The starting design is a 66-residue helical minibinder set against a C1q domain-containing protein from Psyllidae. Its structures and the outcomes below are all computed, so binding here means a prediction from the modelled interface, never a measurement.

Target: MLSISLLVTLVSGLSLTQAANPPVSPSPSTRPSRPLSSTQDCNGPVVFSGTGGTQHPSRLVGYRTTQAEAGVGWNAETGEFTVHCAGLYQLAFSGMTEPGAKLVLKKHSAASNSSDWTPIISTPKGGGSNVVILNLVVSDQVAVWTEGTGSLLTDQETDVHVISFSGFRISKNNKVELKS

Starting binder: GLREIVEHMQDPDDLNGFLEAYRRNYAAENPGLSDEELAEHMRELAQEMYEMLEEVLRERERERGQ

In silico complex, binder last:
Amino acid sequence: MLSISLLVTLVSGLSLTQAANPPVSPSPSTRPSRPLSSTQDCNGPVVFSGTGGTQHPSRLVGYRTTQAEAGVGWNAETGEFTVHCAGLYQLAFSGMTEPGAKLVLKKHSAASNSSDWTPIISTPKGGGSNVVILNLVVSDQVAVWTEGTGSLLTDQETDVHVISFSGFRISKNNKVELKS
Amino acid sequence: GLREIVEHMQDPDDLNGFLEAYRRNYAAENPGLSDEELAEHMRELAQEMYEMLEEVLRERERERGQ
């Protein structure tokens, strides 16, 4: 009895069925969970903030650090902000580029059936910062791009951490006309 | 269908409110979706419904004789 039971237990444990049978049942550690922003109603905070810039091959600016994220879709790797809660937003961005390039805030309208992004506002060549207020609707996207000759100067290439993109919703009920 | 829903809307804020509620409910009913899958679904729906609303609003303007 003891020897047979011990052998069966050891064989099962030694076969490492744990490695061959990952947990498939729901548990807190393996259950797919929604980011708070995907299930949140629009009565709470609506904000994102990314710092520490990286240059993507697509010319998008990504961010290594998320300082805040609530009520939005935020892809820090690409720096893409996706609107979950429509309204009037204040957006700010900053950074430095090589002298022939600049930073451009662009929008991809929810109503658009193309992959094209519309430029909204930019820095001067070499970089800087800018702030804009936009009326945004559900599924609009906003991101920072580099344009021109050259690339983003990352934090490793400057003495000062200057690369950021952030936004928050001023009002959840806006009367501003939609512009595509 | 979606056109029937949009025909009861007065302005873009009605559609914004609908899509906000829709996203919340759809995410809750589909907990296995990734953020990217949910965003793509919402973008497809929003693109279709915003186009419909624009059309409905234009038709109302023509019917008012303005």

The binder presents its second and third helices to a site made mostly of loops. From helix 2, Asn16 and Leu19 lie against the target's Ala86, Val137 and Val138. The binder's Glu20 rests on Cys42 and Cys85 and hydrogen bonds to the Ala86 backbone, its Arg23 bonds to His84, and its Arg24 meets Thr39 and Asp41. From helix 3, Arg43 and Gln47 reach the target's 108–112 stretch, while Tyr50 covers Ala110 and Val137 and bonds to the Val138 backbone. Each variant is compared with the parent, the best design up to that point.

## Variant 1: N25T

N25T is predicted to leave binding about where it was. Neither asparagine nor threonine at this helix 2 position keeps hold of the target, so exchanging these small polar residues has little to act on. The parent stays.

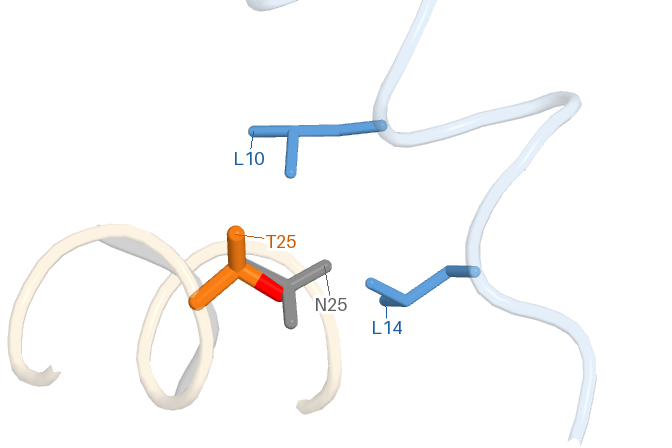
N25T near the target's Leu10 and Leu14, with the old binder overlaid on the new pose, the old side chain gray, the new one orange and target residues blue. The close-ups each come from a single predicted structure, whose polar contacts are dashed; the text counts only contacts that most of the models share.

## Variant 2: P12E/D35Y

Introduced into the parent, P12E/D35Y produces a predicted gain in binding. In helix 2, Glu12 reaches the target's Val137, where proline had no lasting contact. In helix 3, Asp35 only grazed the target's Pro35 and Ser38, whereas Tyr35 lies against Val72 and His84 and hydrogen bonds to the histidine. The pose shifts, costing the binder's Met42 and Arg43 some contacts. Tyrosine's reach and polar tip plausibly help, though the credit belongs to the pair. This becomes the parent.

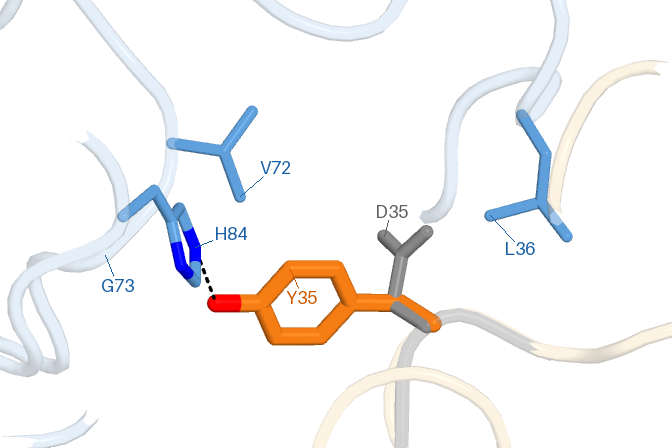
D35Y beside the target's Leu36, Val72, Gly73 and His84, with the old binder overlaid on the new pose.

## Variant 3: Y35F/Y50R

The Y35F/Y50R variant is predicted to bind far less tightly than the parent. Phe35 lacks the hydroxyl for bonding to His84 and settles against the target's Leu36 and Gly73. Arg50 keeps the Val137 contact and the Val138 backbone bond but gives up Ala110 and Ala111. In the shifted pose the binder's Glu12 leaves Val137, and its Asp13 gains a salt bridge to Lys175. Either tyrosine could account for the loss, and neither mutation is kept.

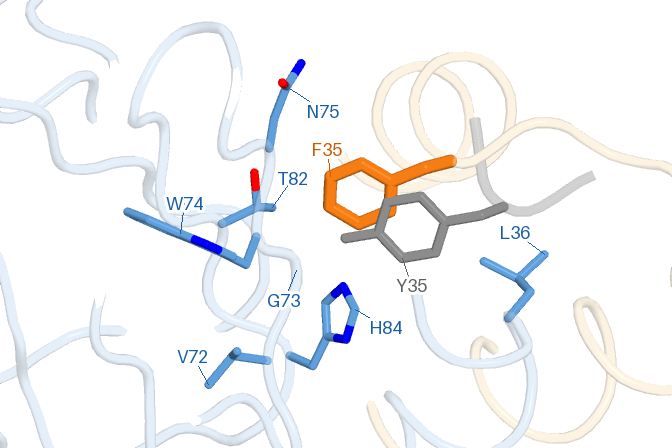
Y35F among the target's Leu36, Val72, Gly73 and His84.

## Variant 4: N25T

Given N25T, the current parent is expected to bind much as before. This time the pose shifts and Thr25 touches the target's Val8, while the binder's Phe18 and Tyr22 meet Leu7 and Val8. These contacts with the target's hydrophobic N-terminal stretch bring no net benefit, and Asn25 stays.

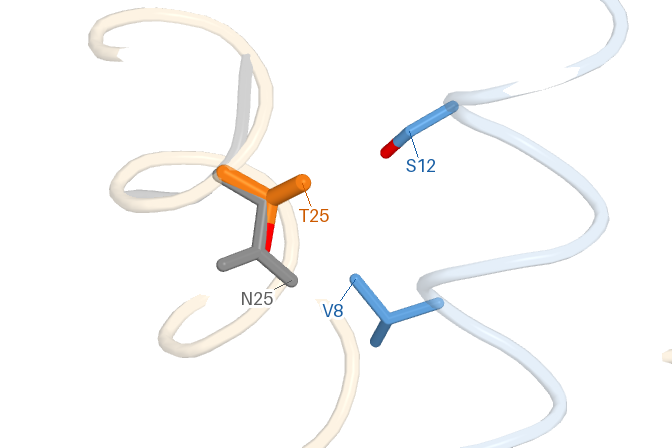
N25T near the target's Val8 and Ser12, with the old binder overlaid on the new pose.

## Variant 5: Y50I/E51Y

With Y50I/E51Y in helix 3, the modelled binder falls far short of the parent. Ile50 retains only the target's Ala111, losing Ala110, Val137 and the Val138 backbone bond. Glu51 had merely brushed Ala111, and Tyr51 finds no stable partner. The binder shifts, its Arg43 returning to His108 and Ser109 as its Gln47 leaves Asn113. Moving the ring along by one residue apparently cannot replace it, and both mutations are dropped.

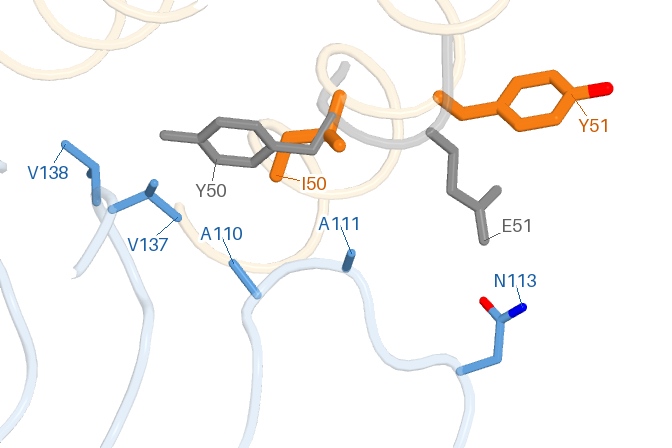
Y50I/E51Y with the target's Ala110, Ala111, Asn113, Val137 and Val138.

## Variant 6: E12G/Y35D

E12G/Y35D makes the predicted binding worse. Gly12 has no side chain to offer the target's Val137, Asp35 loses Val72 and His84, and the binder adopts a different pose. Both footholds gained in variant 2 go together, so their separate worth remains unclear. The parent is retained.

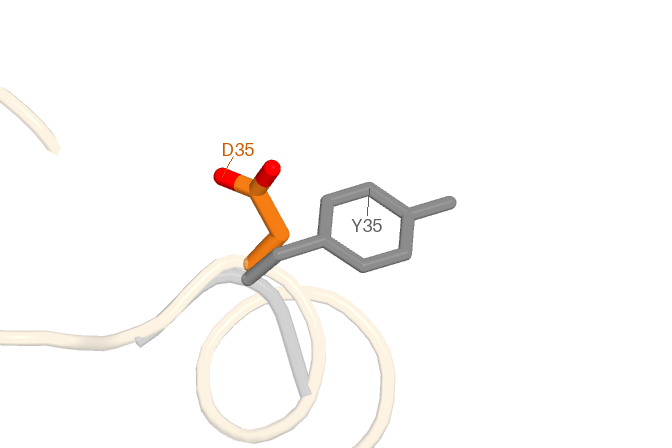
Y35D with the old binder overlaid on the new pose and no target residue near enough to draw.

## Variant 7: Y50V

On its own, Y50V produces a large loss in predicted binding. The model can no longer place the binder reliably, so there are no new contacts to read. Tyr50 spans from the target's Ala110 and Ala111 to Val137 and Val138, and valine is presumably too short to bridge these loops, besides having no hydroxyl. Tyr50 stays.

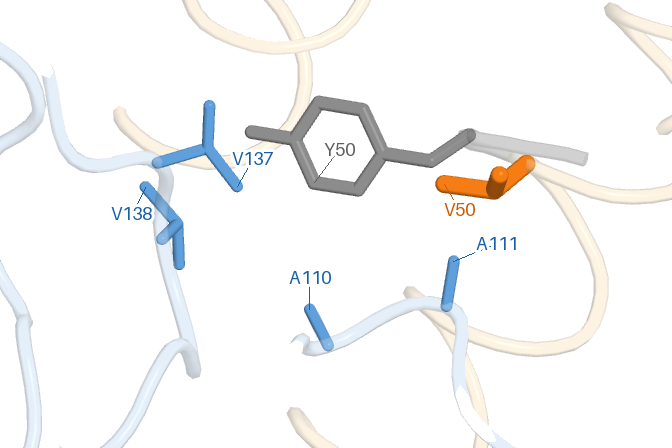
Y50V with the target's Ala110, Ala111, Val137 and Val138.

## Variant 8: Y35F

The Y35F variant is computed to bind far more weakly than the parent. The ring still touches the target's His84, now with Arg34 and Gly73, but the hydrogen bond and the Val72 contact are gone and the pose shifts. Only a hydroxyl has been removed, which suggests that it helps seat the ring. The contacts do not explain why this costs more than the harsher change in variant 6. Tyr35 stays.

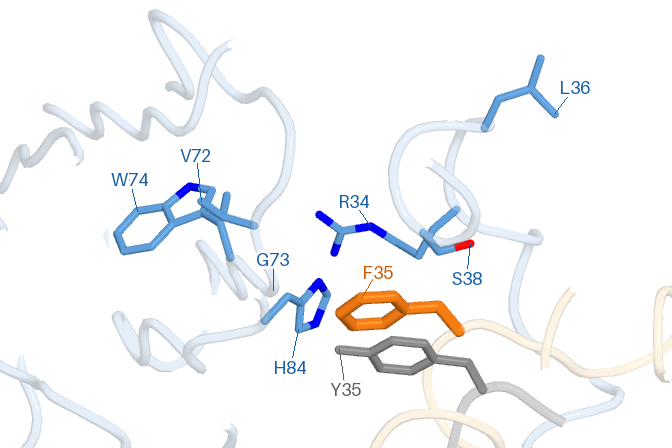
Y35F among the target's Arg34, Val72, Gly73 and His84.

## Variant 9: E20K/E36A

If the binder is given E20K/E36A, it will likely bind far worse. No dependable pose emerges. Glu36, in helix 3, had no persistent contact, while Glu20 sat against the target's Cys42 and Cys85 and bonded to the Ala86 backbone. Lysine cannot accept a hydrogen bond as a carboxylate does, making it the likelier cause, although the alanine may contribute. Neither is kept.

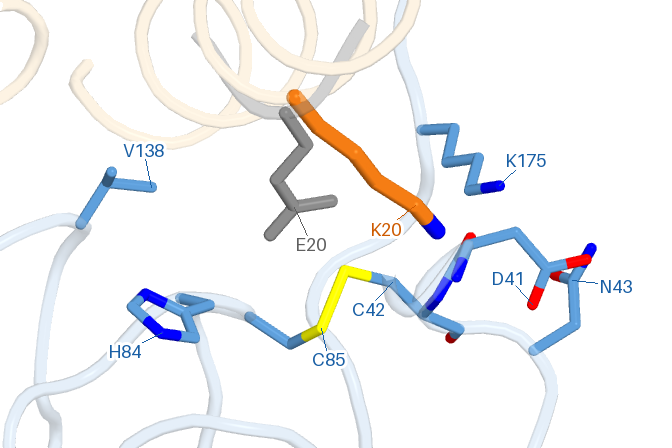
E20K overlaid on the earlier design's pose, near the target's Cys42, His84, Cys85 and Lys175.

## Variant 10: E36R

With E36R in place, the binder is predicted to underperform the parent. Neither residue holds the target directly, yet the pose shifts, and the binder's Tyr35 loses its His84 bond and its Gln47 loses Asn113. New contacts with the target's Leu7, Val138 and Lys175 do not compensate. The charge reversal seems to act indirectly, and Glu36 stays.

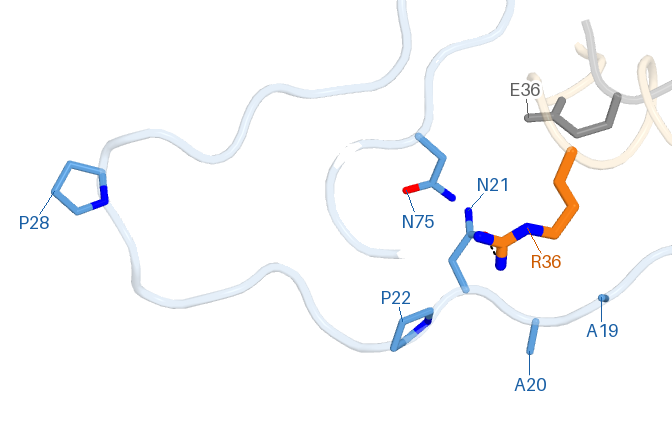
E36R near the target's Asn21, Pro22, Pro28 and Asn75.

## Variant 11: S34P

S34P improves the predicted binding. The position lies in the binder's loop just before helix 3, where serine skimmed the target's Leu36 and proline skims Leu36 and Ser37. As the pose shifts, the binder's Tyr50 adds packing against Val138 and its Asn16 leaves Val137. Such light contacts hardly explain the gain; proline may instead stiffen the backbone leading into Tyr35. This becomes the parent.

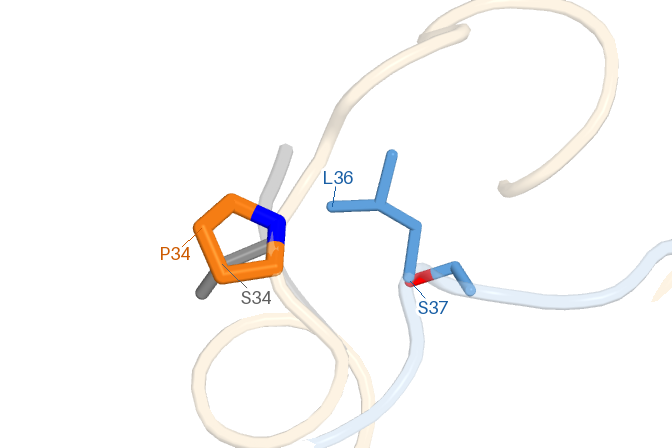
S34P beside the target's Leu36 and Ser37.

## Variant 12: E20N/L33Y

Adding E20N/L33Y produces a large predicted loss, leaving the binder without a trustworthy pose. Asparagine is shorter than Glu20 and uncharged, so it may fail to reach the target's Ala86 backbone. In this parent the loop residue Leu33 bonds through its own backbone to the target's Ser37, an arrangement a bulky tyrosine could disturb. The effects cannot be separated, and both mutations are dropped.

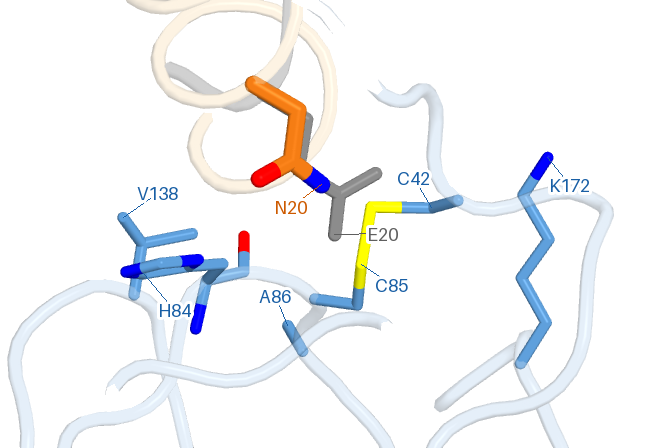
E20N overlaid on the earlier design's pose, near the target's Cys42, Cys85, Ala86 and Val138.

## Variant 13: D13E

The D13E variant is predicted to bind about as tightly as the parent. Asp13, early in helix 2, hydrogen bonds to the target's Asn174, whereas the longer glutamate lies against Asn173 and Lys175. With the shift in pose, the binder's Asp11 forms a salt bridge to Lys175 and its Glu12 bonds to Asn135. This polar edge seems to accept either arrangement, and Asp13 stays.

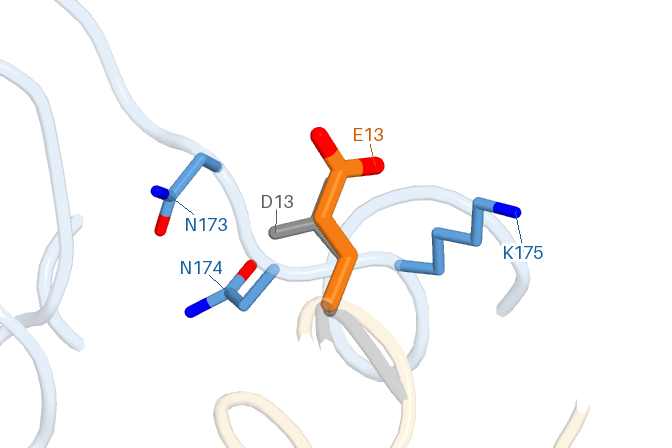
D13E beside the target's Asn173, Asn174 and Lys175, with the old binder overlaid on the new pose.

## Variant 14: R24K/Y35K

Given R24K/Y35K, the binder is expected to bind far worse. Lys24 trades arginine's contact with the target's Thr39 for a salt bridge to Asp41, but Lys35 keeps none of tyrosine's hold on Arg34 and His84. The pose shifts, loosening the binder's Gln47 and Tyr50. Given variant 8, losing Tyr35 is the probable cause, though it is not isolated here. The parent stands.

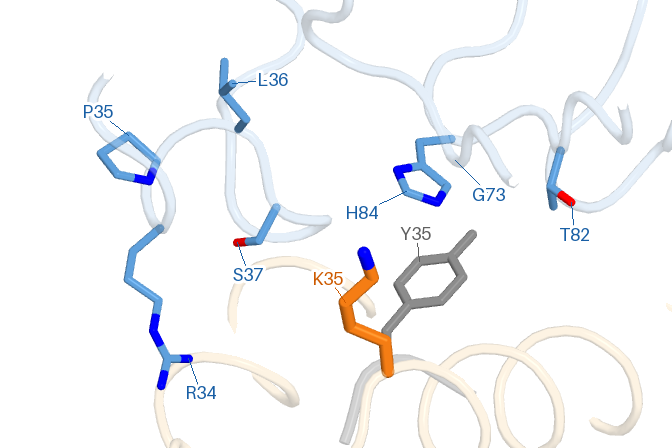
Y35K among the target's Arg34, Leu36, Gly73 and His84.

## Variant 15: E36M

With E36M, the modelled binder falls behind the parent. In this parent Glu36 rests against the target's Arg34 and forms a salt bridge with it, both of which neutral methionine loses. Together with E36R, this suggests that negative charge is useful here, even in poses without a steady bridge. Glu36 stays.

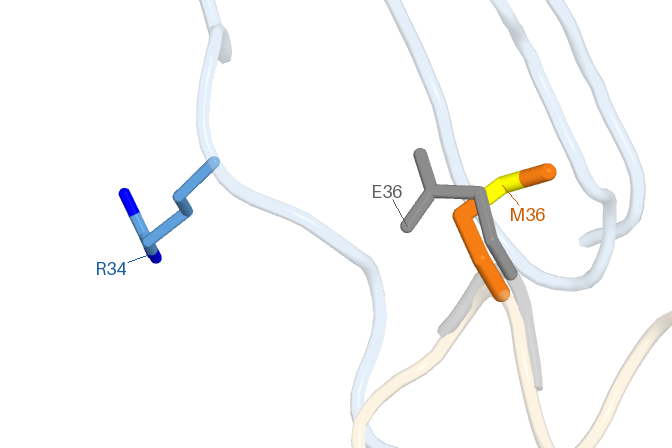
E36M beside the target's Arg34.

## The best design

The best design carries P12E/S34P/D35Y. It is predicted to bind far better than the start, and its interface is modelled with confidence.

Final binder: GLREIVEHMQDEDDLNGFLEAYRRNYAAENPGLPYEELAEHMRELAQEMYEMLEEVLRERERERGQ

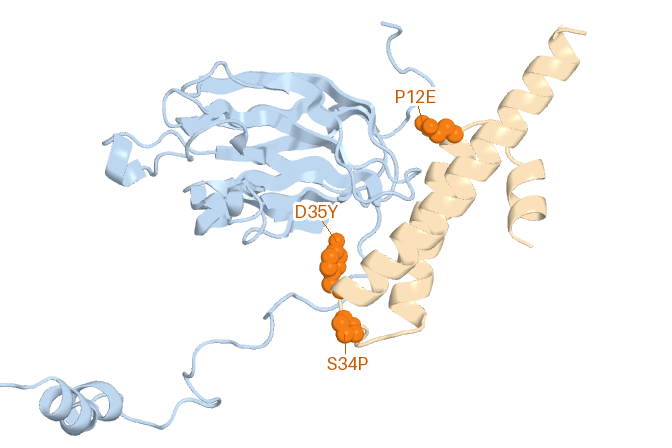
The final complex, with the target pale blue, the binder pale orange and side chains that differ from the start as orange spheres.

The predictions favor a tyrosine at each of two sites on helix 3. Tyr35 offers a ring and a hydrogen bond to the target's His84, and Tyr50 bridges Ala110 to Val137 and Val138. Just ahead of that helix, they favor proline at binder position 34 and glutamate at 36, facing the target's Arg34.

On helix 2, they support keeping Glu20 against the target's Cys42, Cys85 and Ala86, although it was only ever changed alongside another residue. The same caveat applies to Glu12 beside the target's Val137. Binder position 13 takes either acid, and 25 takes asparagine or threonine. The changes to avoid are shortening Tyr50, removing the ring or even the hydroxyl of Tyr35, and neutralizing or reversing the charge of Glu36. New contacts at the periphery do not make up for those losses in the models.